User: The target is a HicA family addiction module toxin from unclassified Candidatus Melainabacteria.

Target sequence: MTSIEKLTNKILNNQNDVKINELIKFMEYHGFTYRIGSKGHYIFRKGEKRVGAAVDHPSKRVKSFYVKDCIKMIQEK

Starting antibody Fv, with heavy (HC) and light (LC) chains each numbered sequentially: VH: EVQLVESGGGLVKPGGSLRLSCAASGYTISDDVTHWVRQAPGKGLEWIGYIFDFTDSTHYNEKFKTRFTISVDKAKNSAYLQMNSLRAEDTAVYYCTRLVDDGFDFGYWGQGTLVTVSS VL: DIQMTQSPSSLSASVGDRVTITCRASEDIYKYLAWYQQKPGKVPKLLIYDASSLETGVPSRFSGTGSGTDYTLTISSLQPEDVATYFCQQSLGRPTTFGQGTKLEIK

Co-folded model of the target and the binder:
Amino acid sequence: MTSIEKLTNKILNNQNDVKINELIKFMEYHGFTYRIGSKGHYIFRKGEKRVGAAVDHPSKRVKSFYVKDCIKMIQEK
Amino acid sequence: EVQLVESGGGLVKPGGSLRLSCAASGYTISDDVTHWVRQAPGKGLEWIGYIFDFTDSTHYNEKFKTRFTISVDKAKNSAYLQMNSLRAEDTAVYYCTRLVDDGFDFGYWGQGTLVTVSS
Amino acid sequence: DIQMTQSPSSLSASVGDRVTITCRASEDIYKYLAWYQQKPGKVPKLLIYDASSLETGVPSRFSGTGSGTDYTLTISSLQPEDVATYFCQQSLGRPTTFGQGTKLEIK
């Protein structure tokens, strides 16, 4: 099982323990690029698809609702 | 009050090195994104790169990636731009910037520090 | 890299005139466009973000519009204090890039 397959399984099965750098790798694998806004607000983009996520301090984790938003955006047709 | 103050500019010979400093006050620099931007005399603006120290994220304009390095010192609440192998075309005023609150655009600028590369 | 081309490179106008400055991106930037004002001897100041949103404290005579690759900054009634160089910036791609600037003078 590749590192990206392990990451995908983690994110799909446990959305409460996702770190921002893991989410970035996951989103990049699905063809998104990103920008970092003020206070650690990330915007992921692929064409017209846009989804945001904020990094929590000090844990470097991302709240599960942002992770769910990102998964939903990947799955949109 | 948010303030950024650049220092360390000056005259340097081609091939030389220089480290610019960006002292931040009114916020914790390691918890925010710091960009470096330069402006050659009478010219437009050119983006160099950014650092978001909290997540160890750095990105550079490819033009500078091999010669310039951005870093943060948490204890001094400062960012740095290390410039190596300087050339005449690197002559510019160098700015550090902070993004606007809740945004992606450069809302806070230091006064700039002049770097002159000349033999 | 996404290239930003401003037009015109310079212009002169009279107080009270309507002034327009255009900026064209080499590809769709999805309204990730900012406008900056740089008065002589000063640092750049953000005027407009997201193509059309005014930054706090910017006079309402400034406005932005556009989508896709084509964007416009408008000053509805030019004032003497608007003498400056104006820059657009796309913030979609890395590297973020600026237009070459438009120098605005008063006749």

Advisor: All structures and outcomes here are model predictions, and none has been checked by experiment.

User: The first variant combines HC G103L, HC F104D and LC Y32F. G103 hydrogen-bonds backbone to backbone with target S38, F104 rests against target R35, I36, G37 and I43, and Y32 lies on target R50. What happens?

Advisor: Predicted binding is much weaker, and the model finds no reliable pose. Aspartate may be a poor fit for the largely nonpolar spot under F104, but the mutations can't be judged separately. The starting antibody remains the working design.

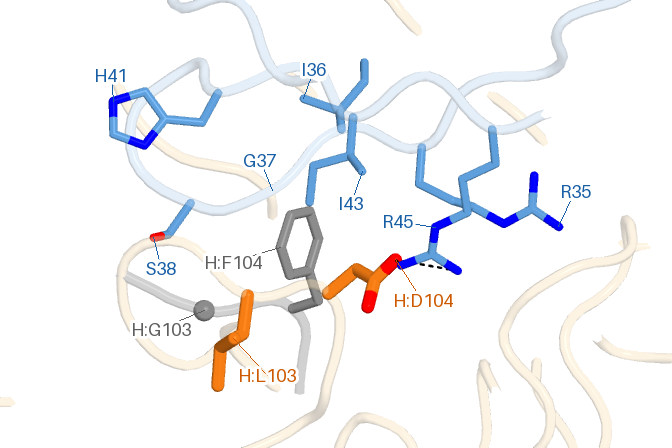
HC F104D and G103L near target R35, I36, G37, S38 and I43, with old side chains gray, new ones orange and target residues blue. Only one of the repeated predictions is pictured each time, with dashes for its possible hydrogen bonds; the text follows the consensus of the predictions, so the two can differ.

User: What about HC F104W alone, putting a larger ring against target R35, I36, G37 and I43?

Advisor: It comes out far behind in the prediction, with no dependable placement. Tryptophan is still aromatic, so the likely problem is its bulk or shape.

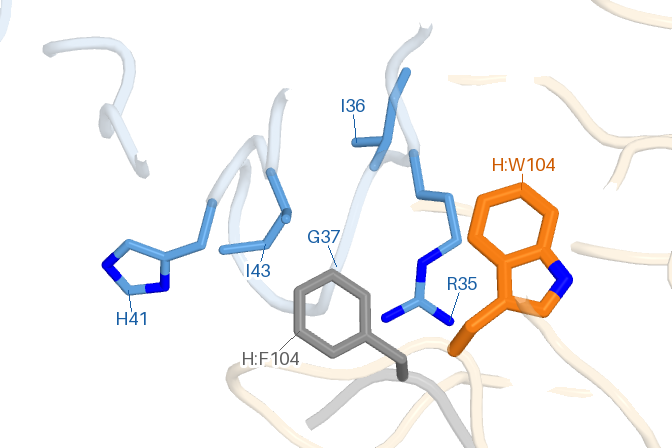
HC F104W laid onto the earlier design's pose, beside target R35, I36, G37, H41 and I43.

User: Next are HC F52M, HC F104R and LC L92P. F52 sits against target I36, G40, Y42 and V55, F104 covers the patch around target R35, and L92 has no steady contact.

Advisor: The calculation strongly disfavors this variant and leaves its pose unresolved. Arginine would bring positive charge close to target R35, which is one plausible cause among the three changes.

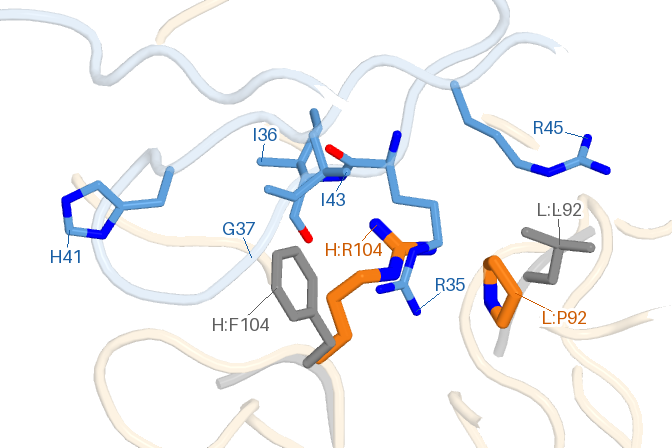
HC F104R and LC L92P overlaid on the earlier design's pose, near target R35, I36, I43 and R45.

User: How do HC F52N, HC D102Q and LC Y32R fare? They replace the ring on target I36 and Y42, a residue whose backbone bonds to target S38, and the tyrosine on target R50.

Advisor: This variant is much less likely to bind, by the model, and has no trustworthy pose. Asparagine probably gives up nonpolar packing, while the other mutations add net positive charge facing an arginine-rich surface.

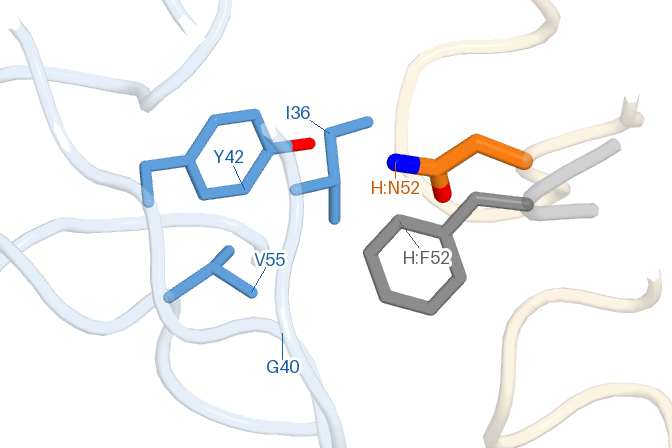
HC F52N superimposed on the earlier design's pose, with target I36, G40, Y42 and V55.

User: Take HC Y50H with HC T55P. Y50 leans on target I36, while T55 touches target I20 and hydrogen-bonds to target Y42.

Advisor: The modelled interaction gets weaker, and the placement is uncertain. Proline lacks threonine's hydroxyl and constrains the loop, and histidine offers less nonpolar surface than tyrosine. Either could matter.

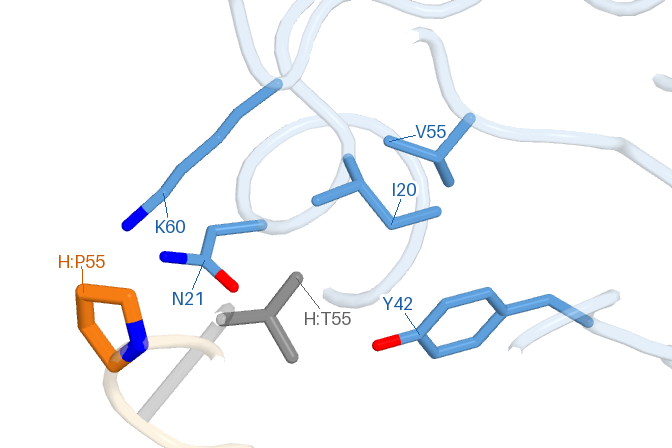
HC T55P among target I20, N21, Y42, V55 and K60.

User: And HC F52L with LC S91Y? F52 contacts target I36, G40, Y42 and V55, and S91 both touches and hydrogen-bonds to target R35.

Advisor: The pair falls far behind in the prediction, without a settled pose. Leucine may not replace the flat ring, or tyrosine may crowd target R35.

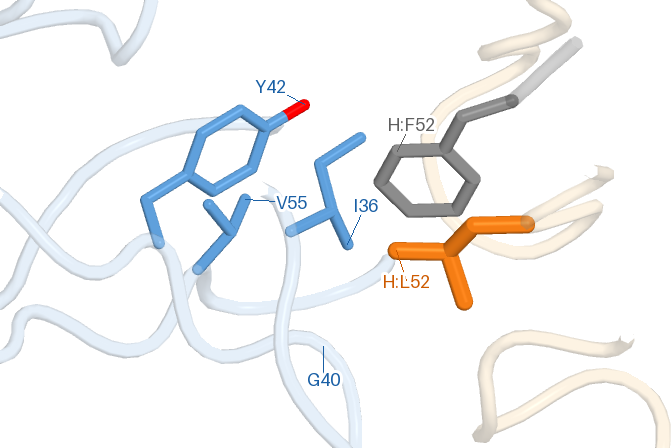
HC F52L next to target I36, G40, Y42 and V55.

User: What does HC F104S do by itself, with a small polar group replacing the ring on target R35, I36, G37 and I43?

Advisor: Predicted binding is far weaker, and no convincing pose emerges. Serine presumably leaves the patch uncovered. Taken with tryptophan, this suggests a need for nonpolar bulk within a size limit.

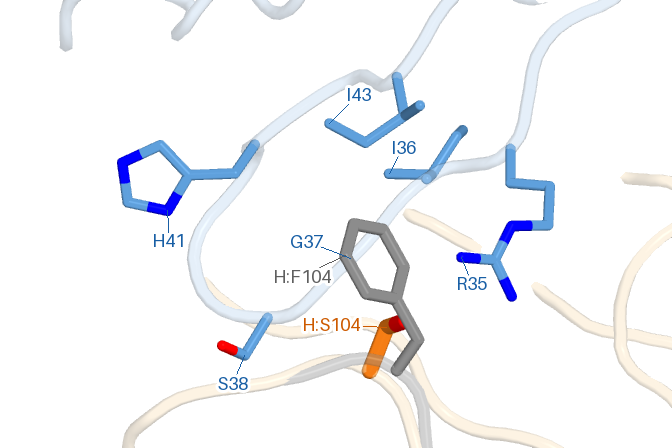
HC F104S placed on the earlier design's pose, near target R35, I36, G37 and I43.

User: Now HC F52M alone, at the contact with target I36, G40, Y42 and V55.

Advisor: It is disfavored by the calculation, and the model can't place it reliably. Methionine is hydrophobic too, so the rigid aromatic shape seems to matter. The working design is still the starting one.

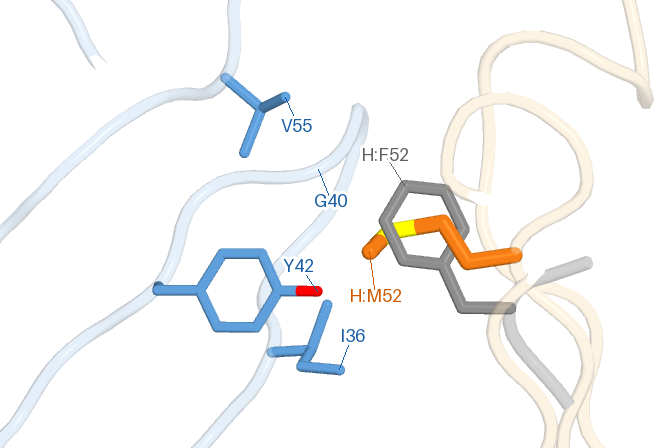
HC F52M facing target I36, G40, Y42 and V55.

User: LC Y32E swaps the tyrosine lying on target R50 for an acid. How does that go?

Advisor: It comes out far ahead in the prediction and becomes the working design. E32 forms salt bridges with target R35 and R45 and lies along R45, while HC F54 loses touch with target D56. A carboxylate probably complements these clustered arginines better than a neutral ring does.

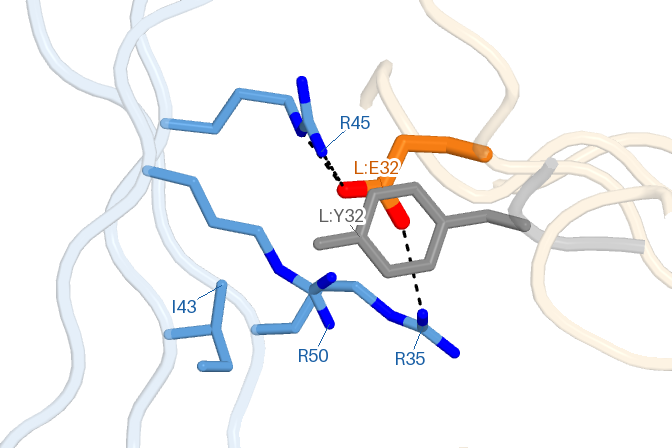
LC Y32E with target R35, I43, R45 and R50.

User: On that background, what about LC S91Y and LC L92H? S91 now rests on target R35, and L92 on target R45.

Advisor: The modelled interaction gets much weaker, with no reliable pose. Both variants containing S91Y fare poorly, hinting at limited room beside target R35, though neither isolates it.

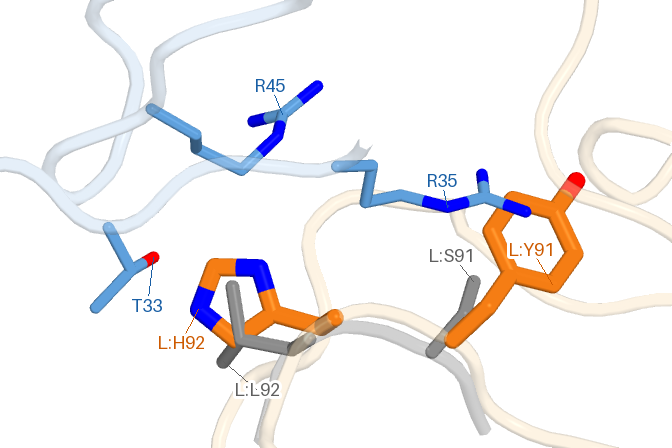
LC L92H and S91Y laid over the earlier design's pose, near target T33, R35 and R45.

User: Consider HC D56Y with HC R98D. D56 only grazes target K60, and R98 has no lasting target contact.

Advisor: By the model, this variant is far less likely to bind, and its pose is undetermined. The contacts don't explain that. Arginine at the base of CDR-H3 often supports the loop's shape, so an indirect effect is possible.

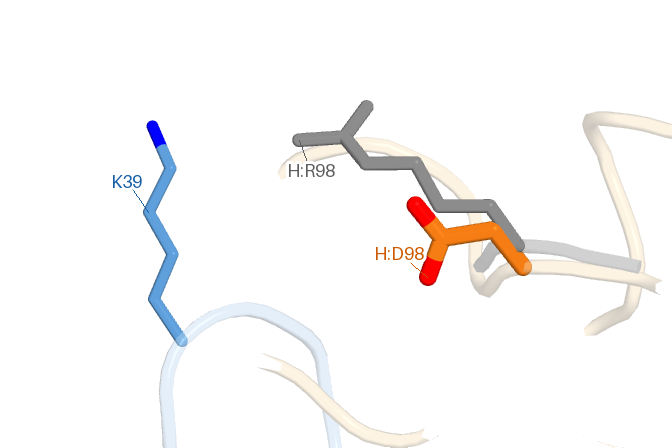
HC R98D overlaid on the earlier design's pose, with target K39.

User: Next come HC T55E and HC S57L. T55 hydrogen-bonds to target Y42, and S57 just brushes target I36.

Advisor: Predicted binding is weaker, so neither is kept. E55 retains the hydrogen bond and packs against target I20, Y42 and V55, and L57 also meets Y42. Contacts appear with target T33 and Y34, but HC F52 loses target Y42 and HC F54 loses target V55 and P58. The larger side chains may be displacing those rings.

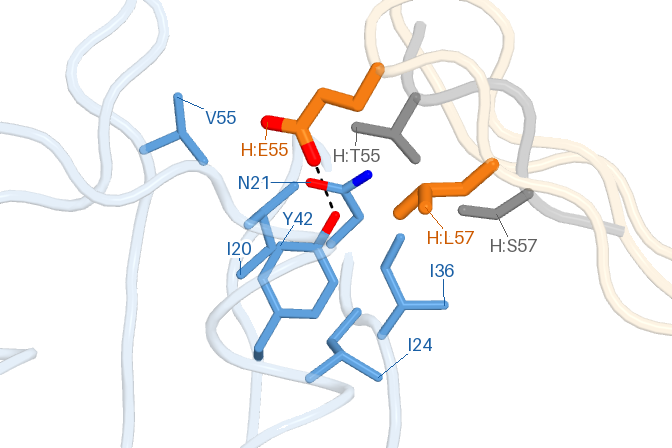
HC T55E and S57L near target I20, I24, I36, Y42 and V55.

User: What of HC F54D, HC F104Y and LC L92P? F54 lies on target V55, H57, P58 and K60, with a backbone bond to K60. F104 spans target R35 to G37 and H41 to I43, with a backbone bond to R35. L92 touches target R45.

Advisor: The combination comes out behind in the prediction. D54 makes a salt bridge with target K60 but gives up the ring's packing. Y104 keeps target R35 to G37 and I43 without the backbone bond, and P92 merely skims target T33. Elsewhere, HC F52 shifts toward target K39 and V55, both it and HC T55 lose target Y42, and HC V100 loses its bond to target S38. The new charge pair apparently can't offset these losses.

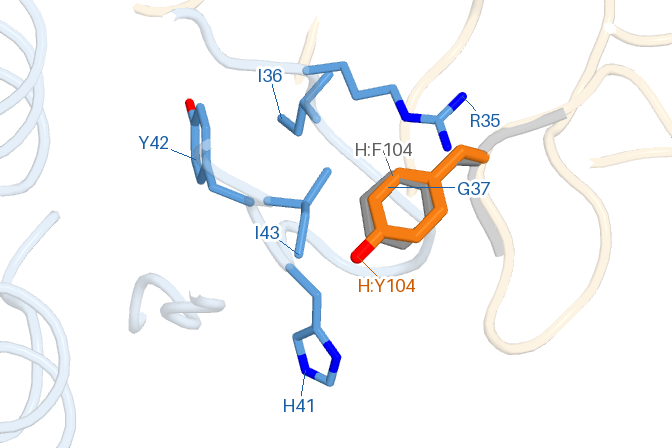
HC F104Y beside target R35, I36, G37, H41, Y42 and I43.

User: HC S57R puts a long, basic side chain where serine scarcely reaches target I36. What is the result?

Advisor: The calculation disfavors it. Yet R57 hydrogen-bonds to target N21 and Y34 and lies against target I24 and I36, and HC F54 and T55 gain contacts too. None of that accounts for the outcome, though adding positive charge against a basic target may carry a cost.

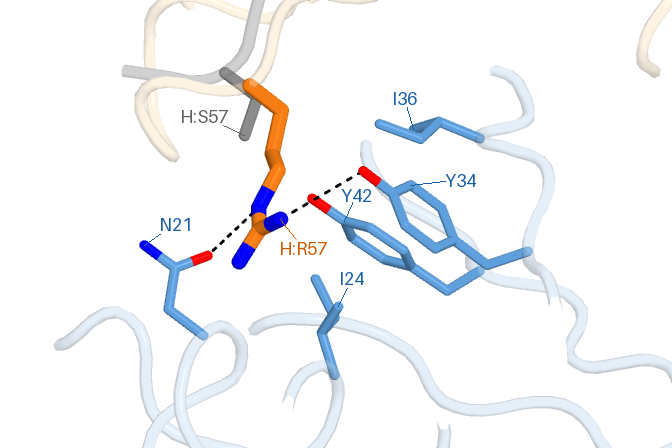
HC S57R with target N21, I24, Y34, I36 and Y42.

User: How about HC S57E, HC F106L and LC S91A? S57 grazes target I36, F106 has no steady contact, and S91 sits on target R35.

Advisor: The modelled interaction gets stronger, and all three join LC Y32E in the working design. E57 hydrogen-bonds to target Y34 and Y42 and packs against Y42. A91 stays on target R35 and bonds to it through the backbone, while L106 still has no steady contact. HC D32 gains a salt bridge with target K39, though LC D28 comes near the like-charged target E48. Glutamate plausibly suits the tyrosine hydroxyls, but the credit can't be divided.

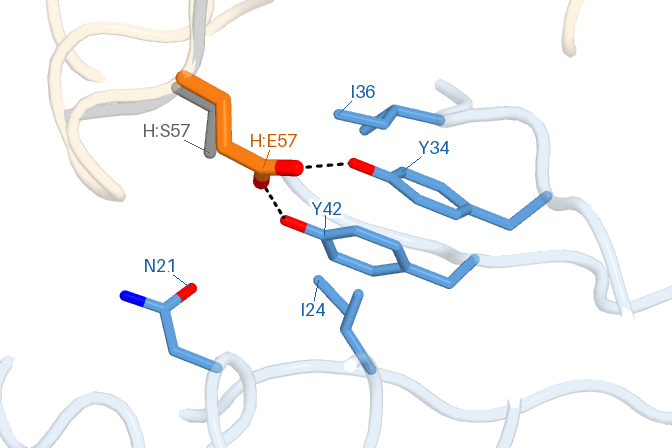
HC S57E among target N21, I24, Y34, I36 and Y42.

User: And HC F104L with LC T96Y? F104 contacts target R35, I36, G37, H41 and I43, with a backbone bond to R35, and T96 makes no steady contact.

Advisor: This variant is favored by the calculation and becomes the working design. L104 keeps the backbone bond and the packing on target R35, G37 and I43. Y96 lightly touches target Y34 and R35, and the salt bridge from HC D32 to target K39 disappears. The contacts offer no clear reason for the gain. Leucine does fit the idea of moderate nonpolar bulk, but it appears only alongside Y96.

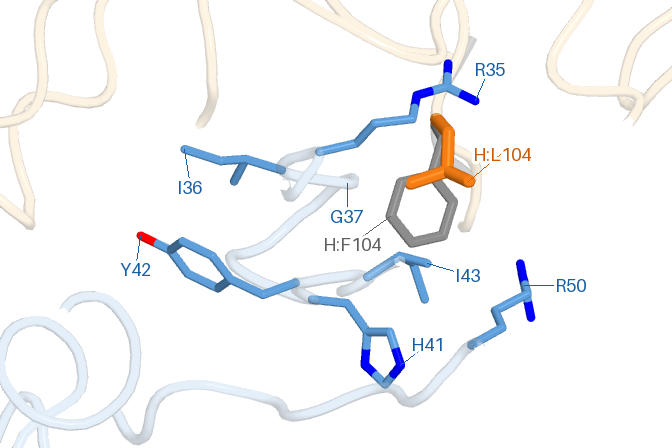
HC F104L near target R35, I36, G37, I43 and R50.

User: Which design is best overall?

Advisor: That last one, carrying HC S57E, F104L and F106L with LC Y32E, S91A and T96Y. Its predicted binding is much stronger than the starting antibody's, and the model is confident in its interface.

Final sequence: VH: EVQLVESGGGLVKPGGSLRLSCAASGYTISDDVTHWVRQAPGKGLEWIGYIFDFTDETHYNEKFKTRFTISVDKAKNSAYLQMNSLRAEDTAVYYCTRLVDDGLDLGYWGQGTLVTVSS VL: DIQMTQSPSSLSASVGDRVTITCRASEDIYKELAWYQQKPGKVPKLLIYDASSLETGVPSRFSGTGSGTDYTLTISSLQPEDVATYFCQQALGRPYTFGQGTKLEIK

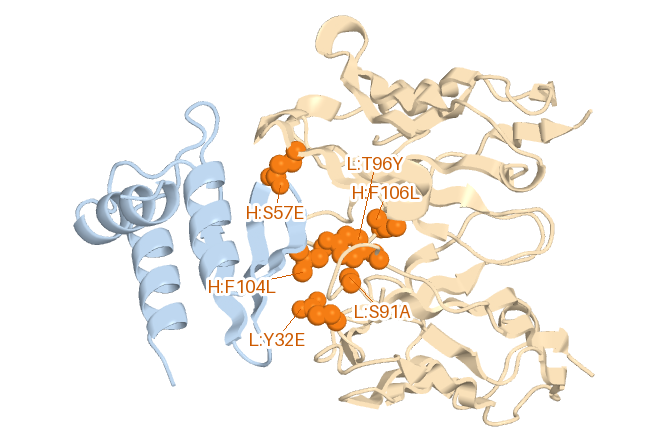
The whole final complex, with the target pale blue, the binder pale orange and side chains that differ from the start as orange spheres.

User: So what does this target want from a binder?

Advisor: The predictions favor acid facing target R35 and R45. LC E32 is the clearest case, and HC D105 also pairs with R35 in the final model. Nearby, they favor a small residue at LC 91 and a medium-sized hydrophobic one, phenylalanine or leucine, at HC 104, while the CDR-H3 backbone holds target S38.

Across the rest of the interface, they favor keeping HC F52 on target I36 and Y42, and HC F54 along target V55 to K60. HC T55 and E57 supply hydrogen bonds to the target's tyrosines, although the evidence for positions 54, 55 and 57 rests mostly on combined mutations.

The calculations argue against tryptophan or serine at HC 104, methionine at HC 52 and arginine at HC 57, and less directly against tyrosine at LC 91 and proline at HC 55 or LC 92. Acid is not favored everywhere, since variants placing it at HC 54, 55, 98 or 104 all fall behind. It looks most useful where it reaches a partner while leaving the nonpolar packing largely intact.